A nanobody aimed at this site on a DUF600 family protein from Actinopolymorpha faced a mixed chemical problem. Helices and strands presented hydrophobic side chains interspersed with polar and charged groups, and any such group covered by a binder would need a partner in place of water. All structures and binding effects described here were computed rather than measured.

Target sequence: MADQADLYQQIGQALVDELPEDGWESVKVTCYMVTVVTEFRGTLVRSGGEEDFTPPAATIYYPFKQLREETYEPGKGAWFTATFRMSATGSFSIDYDYDSKPDLRPEPLDETWFDDLETYPRDPELIPAWMPRPDR

Starting nanobody: QVQLVESGGGLVQAGGSLRLSCAASGSTISNLIMGWYRQAPGKQRELVAAIISSGYTYYADSVKGRFTLSRDNAKNTVYLQMNSLKPEDTAVYYCNVISFFNYWGQGTQVTVSS

The predicted pose of the binder on its target:
Amino acid sequence: MADQADLYQQIGQALVDELPEDGWESVKVTCYMVTVVTEFRGTLVRSGGEEDFTPPAATIYYPFKQLREETYEPGKGAWFTATFRMSATGSFSIDYDYDSKPDLRPEPLDETWFDDLETYPRDPELIPAWMPRPDR
Amino acid sequence: QVQLVESGGGLVQAGGSLRLSCAASGSTISNLIMGWYRQAPGKQRELVAAIISSGYTYYADSVKGRFTLSRDNAKNTVYLQMNSLKPEDTAVYYCNVISFFNYWGQGTQVTVSS
Repeated sequence: MADQADLYQQIGQALVDELPEDGWESVKVTCYMVTVVTEFRGTLVRSGGEEDFTPPAATIYYPFKQLREETYEPGKGAWFTATFRMSATGSFSIDYDYDSKPDLRPEPLDETWFDDLETYPRDPELIPAWMPRPDR
Repeated sequence: QVQLVESGGGLVQAGGSLRLSCAASGSTISNLIMGWYRQAPGKQRELVAAIISSGYTYYADSVKGRFTLSRDNAKNTVYLQMNSLKPEDTAVYYCNVISFFNYWGQGTQVTVSS
């Protein structure tokens, strides 16, 4: 099983393959994930400012899915949003948000949230209030 | 760009403890993903522990519960507290910024005798 450093490298390589050889300073990719419902949004910083960047979703999906599985915390759950950044000097950063509602459009069906909670259980006290729950 | 110096290795009996240090200079490490790797003779280098900007820590299954990674931003340093050491932990330990362009220092040798 790939460790987390290998997963960061896979994401970074996929981004480098889509970026210009030079002239960029940093790239940000935001991953919103609930079971198989996944969205990626990207921002590229160049000398003239920020611009939209279309992430290579098909290539980075499995590394992010693996990161979600690896960073599951019993009781707390799995994150819904991950923010990955890479600088032109090659530095990585990543942040996970376990509790805020992911900005998925359109809104996932209630069943999607139920399936995610079944796969990645949380203590009842740690289930966000906005999150749909199945009836008992 | 960032210079990293590992220290704190040595010879220790099984069940003992060591604290590794990784002092950084040339750049601030507080927002970087910092990792400790190890490489035993004839084996691939493996990630042992990592800490991200928020302070969340990752540990390999083989060390979980025994090793603790921490970061002191004021000293620009990360530490690996290694407890309940086993002979299988014998390796050269490397501190590194987890990044696209990996550069490795000399590391610090940890030897755990049975």

Numbering runs sequentially along each chain, without an antibody scheme. Each swap was made in the nanobody and compared with the working design, the best one up to that point.

## Trial 1: I98T

With I98T, predicted association was disfavored relative to the working design. In CDR3, Ile98 had packed against the target's helical Ala5 and Tyr8, whereas the variant could not be placed reliably. Threonine keeps the branched shape but is smaller and polar, probably a poorer match for this nonpolar patch.

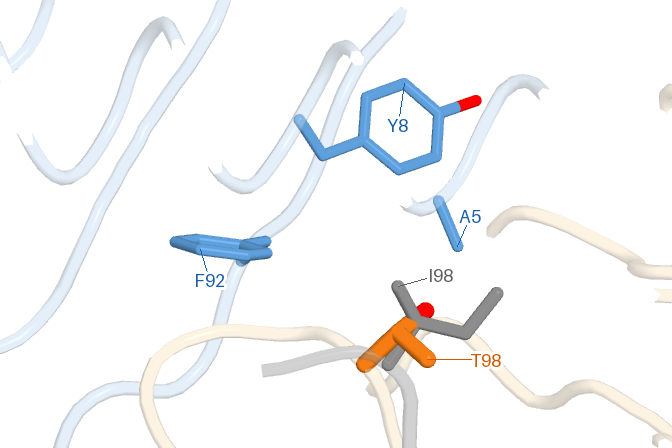
I98T overlaid on the earlier pose near target Ala5, Tyr8 and Phe92, with the old side chain gray, the new one orange and target residues blue. Throughout, dashed lines are the polar contacts of just the one model drawn; only those that persist from model to model count as bonds in the text.

## Trial 2: I52S

I52S was predicted to lower affinity. Ile52, in CDR2, had rested on the target's strand residues Ile94 and Tyr96. No dependable pose emerged with serine, which presumably offered too little hydrocarbon to cover them.

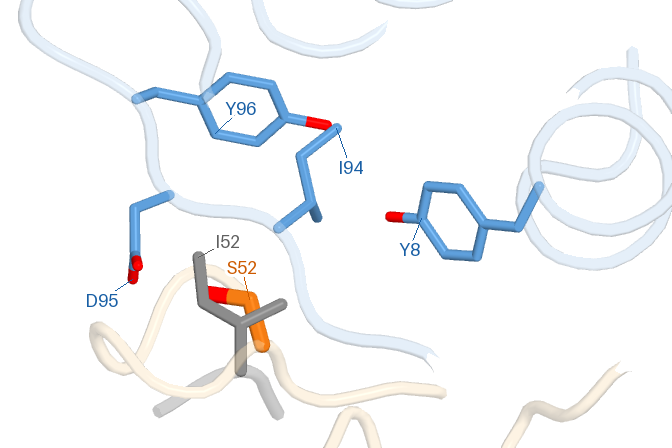
I52S beside target Tyr8, Ile94, Asp95 and Tyr96.

## Trial 3: I52Y

Compared with the working design, I52Y showed a computed loss of affinity, and its placement was uncertain. Since both a smaller and a larger residue fared worse, target Ile94 and Tyr96 seemed to suit a medium-sized aliphatic partner.

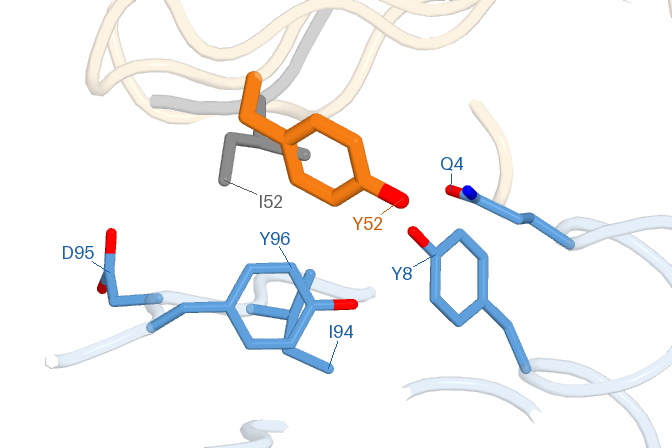
I52Y overlaid on the earlier pose near target Gln4, Tyr8, Ile94 and Tyr96.

## Trial 4: F101R

Modelled association was less favorable with F101R. The ring of CDR3 Phe101 had lain against the target's Thr89 and Gly90, while arginine yielded no trustworthy arrangement. A flat ring can cover exposed backbone, and a flexible, charged chain probably did so less well.

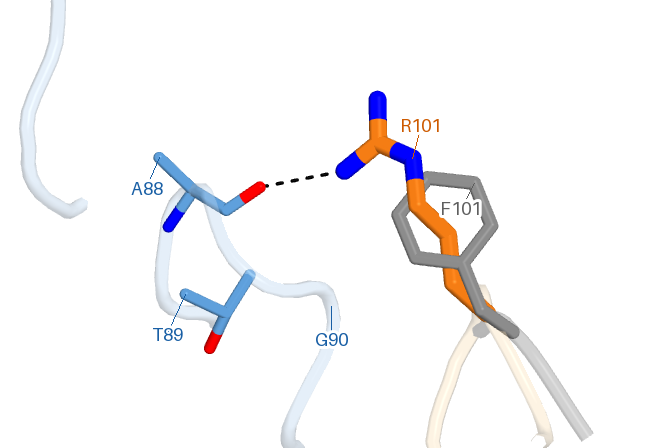
F101R beside target Ala88, Thr89 and Gly90.

## Trial 5: S53G

S53G was predicted to enhance affinity and was carried forward. In CDR2, Ser53 had hydrogen-bonded to the target's Asp95, whereas glycine only grazed target Ile94. Meanwhile, a backbone hydrogen bond appeared between nanobody Ile33 and target Phe92. Glycine's small size and flexibility may have let the nanobody settle against the strand, outweighing the lost bond.

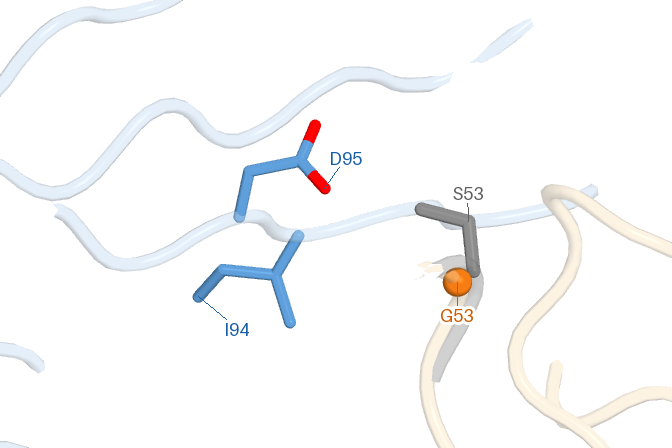
S53G beside target Ile94 and Asp95.

## Trial 6: I98L

Against the new working design, I98L showed a large predicted loss of affinity. Nanobody Ile98 had packed on target Ala5, but the leucine variant had no well-defined pose. Leucine is similarly hydrophobic and branches farther from the backbone. Together with the threonine result, this suggested that both shape and nonpolar character mattered.

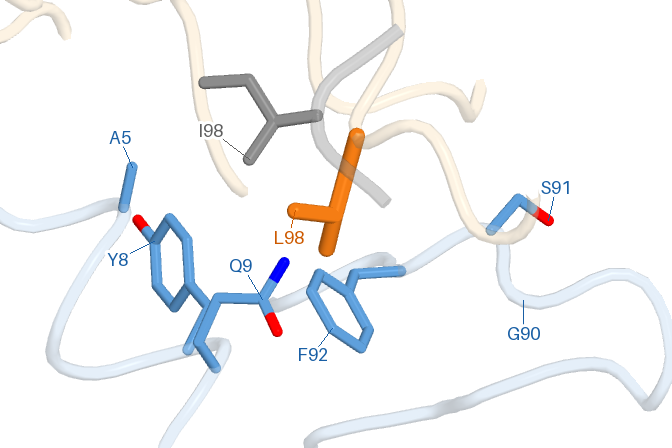
I98L overlaid on the earlier pose near target Ala5, Tyr8, Gln9 and Phe92.

## Trial 7: F100Q

With F100Q, computed association was strongly disfavored. CDR3 Phe100 had spanned the target's helix (Gly12, Gln13, Val16) and strand (Gly90, Phe92), its backbone hydrogen-bonding to Gln9 and Gly90. The variant could not be positioned with confidence. Polar glutamine probably could not replace the ring's broad packing.

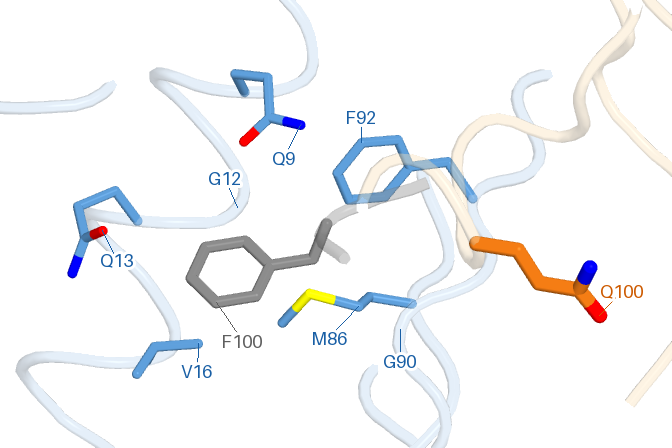
F100Q overlaid on the earlier pose near target Gly12, Gln13, Val16, Gly90 and Phe92.

## Trial 8: I33L

I33L was predicted to lower affinity sharply. Ile33, in CDR1, had packed on the target's Tyr8, Phe92, Ser93 and Ile94 while bonding to the Phe92 backbone. Leucine left the pose unresolved, suggesting that this spot was sensitive even to a shifted branch point.

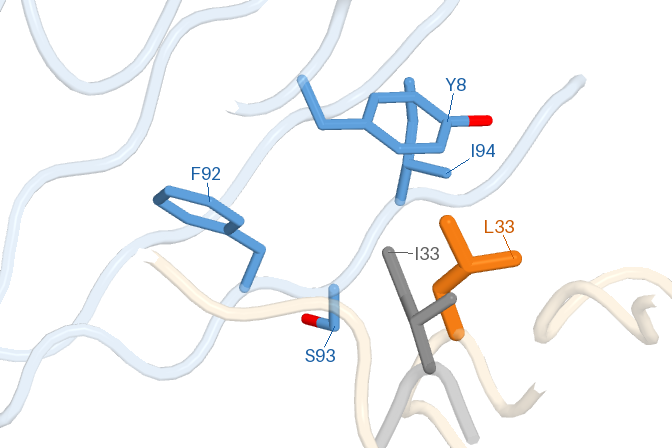
I33L beside target Tyr8, Phe92, Ser93 and Ile94.

## Trial 9: S99Y

Relative to the working design, S99Y showed a steep drop in modelled affinity. CDR3 Ser99 had hydrogen-bonded through its backbone to target Gln9, and the variant gave no reliable complex. Tyrosine could in principle make the same bond, so its bulk may have crowded the interface or reshaped the loop.

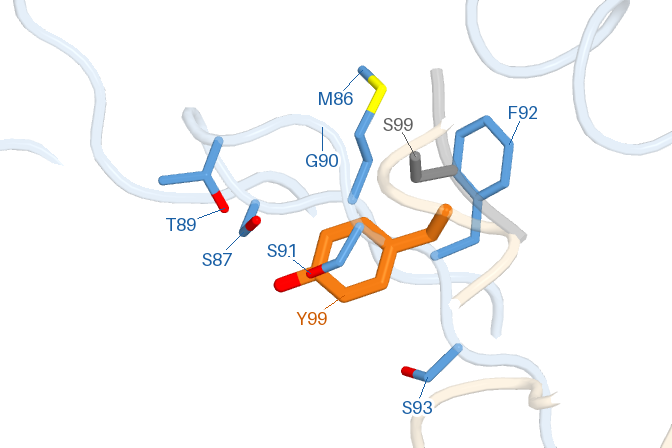
S99Y overlaid on the earlier pose near target Met86, Gly90, Ser91 and Phe92.

## Trial 10: I52Y

Retried alongside Gly53, I52Y left predicted association heavily disfavored. Nanobody Ile52 had still packed on target Ile94 and Tyr96, and tyrosine again produced no credible pose. The neighboring glycine apparently made no useful room for a ring.

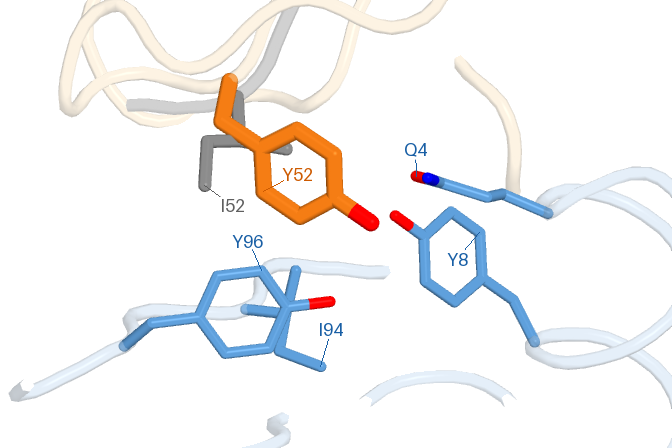
I52Y overlaid on the Gly53 design's pose near target Gln4, Tyr8, Ile94 and Tyr96.

## Trial 11: Y56R

Y56R was computed to enhance affinity and joined the working design. CDR2 Tyr56 had packed on the target's Thr71 and Glu73. Arginine formed a salt bridge with Glu73 and packed on target Tyr98, although it also approached the target's positively charged Lys76. The salt bridge plausibly outweighed that repulsion.

Other contacts shifted too. Nanobody Leu32 met target Ser91, nanobody Leu47 and Tyr58 reached target Met1, and Leu47 left target Asp3.

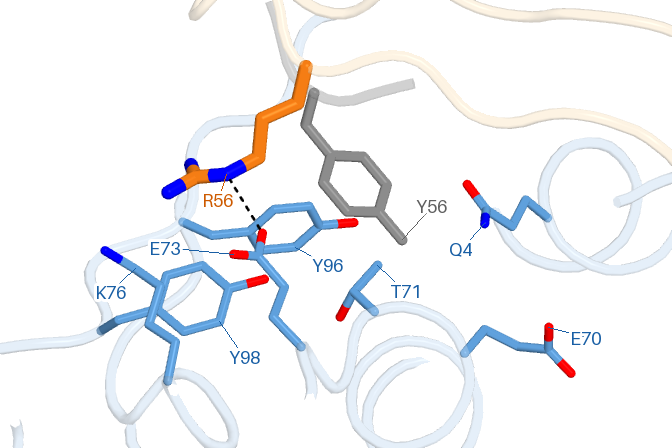
Y56R beside target Thr71, Glu73, Lys76 and Tyr98.

## Trial 12: S54Y

Compared with the updated working design, S54Y showed a large predicted loss of affinity. CDR2 Ser54 had only brushed target Asp95, yet the tyrosine variant could not be placed dependably. So slight a contact did not explain the loss, though a bulky ring may have obstructed the loop's approach.

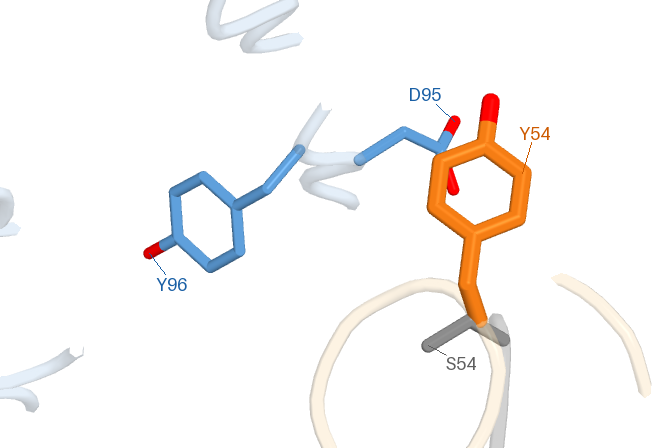
S54Y overlaid on the earlier pose near target Asp95 and Tyr96.

## Trial 13: I33V

Modelled association was much less favorable with I33V. Valine kept isoleucine's packing on target Tyr8, Phe92 and Ser93 and the backbone bond to Phe92, but no longer reached Ile94. Nanobody Tyr58 and Ala60 also lost contact with target Met1. Taken with I33L, this implied that the position needed both the length and the branching of isoleucine.

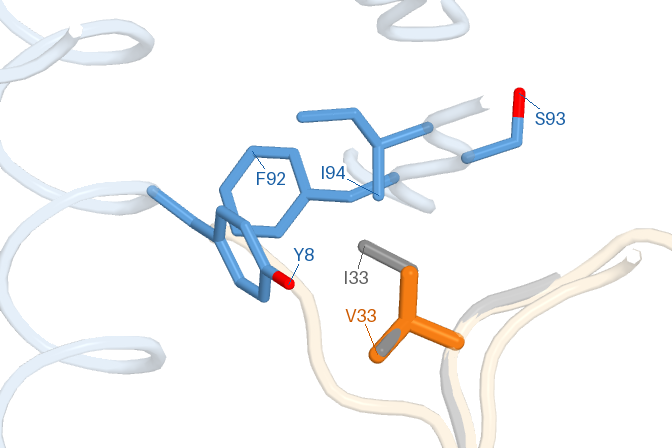
I33V beside target Tyr8, Phe92, Ser93 and Ile94.

## Trial 14: Y59D

Y59D was predicted to lower affinity. Both tyrosine and aspartate at this CDR2 position merely skimmed target Met1. However, nanobody Tyr58 and Ala60 lost their packing on Met1, and nanobody Ile98 lost a backbone hydrogen bond to target Phe92. The effect was probably indirect, through a shift in how the nanobody sat.

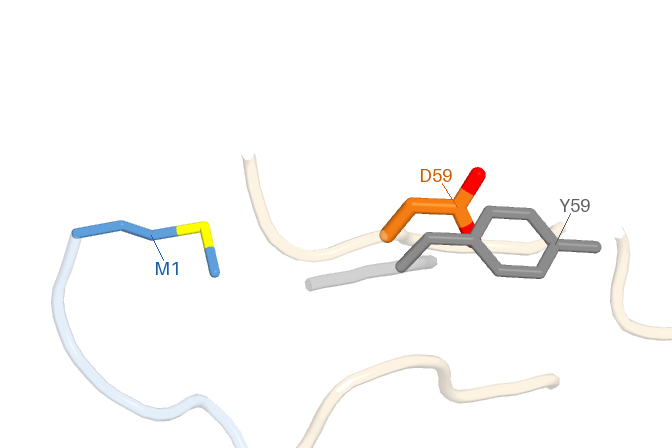
Y59D beside target Met1.

## Trial 15: L32F

In comparison to the working design, L32F showed a computed gain in affinity and was kept. Both leucine and phenylalanine at this CDR1 position packed on target Ser91. The ring may have covered the strand more fully, but the unchanged contacts did not establish a reason.

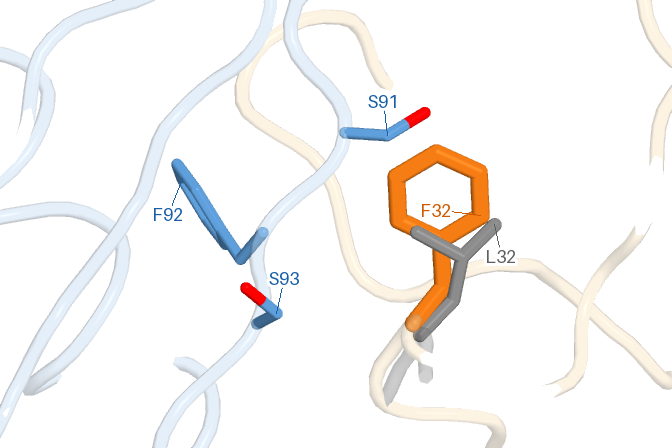
L32F beside target Ser91, Phe92 and Ser93.

## The resulting design

The best design overall combined S53G, Y56R and L32F. Its predicted binding was far better than that of the starting nanobody, and its interface was modelled with moderate confidence.

Final nanobody: QVQLVESGGGLVQAGGSLRLSCAASGSTISNFIMGWYRQAPGKQRELVAAIIGSGRTYYADSVKGRFTLSRDNAKNTVYLQMNSLKPEDTAVYYCNVISFFNYWGQGTQVTVSS

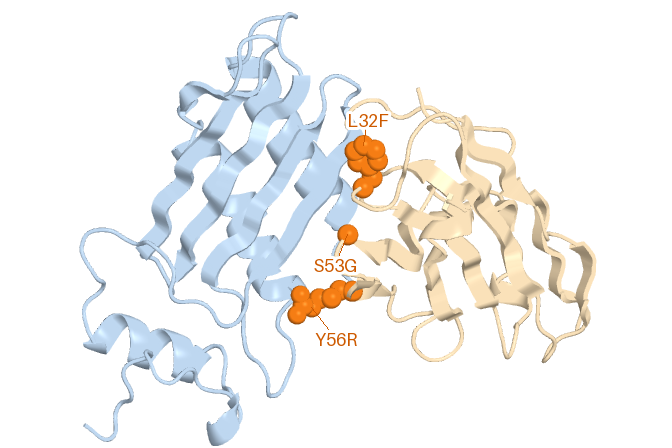
The final complex, with the target pale blue, the nanobody pale orange and side chains that differ from the start as orange spheres.

The predictions favored a closely fitted hydrophobic core. Isoleucine was preferred at nanobody positions 33, 52 and 98, facing the target's Ala5, Tyr8 and the strand from Phe92 to Tyr96. Phenylalanine was preferred at 100, between helix and strand, and at 101, over target Thr89 and Gly90. Backbone hydrogen bonds to target Gln9, Gly90 and Phe92 accompanied this packing.

Around that core, the predictions favored phenylalanine at nanobody position 32, glycine at 53 and arginine at 56, opposite target Glu73. They argued against polar or charged replacements in the core, tyrosine at 52, 54 or 99, aspartate at 59, and even conservative swaps of Ile33 or Ile98.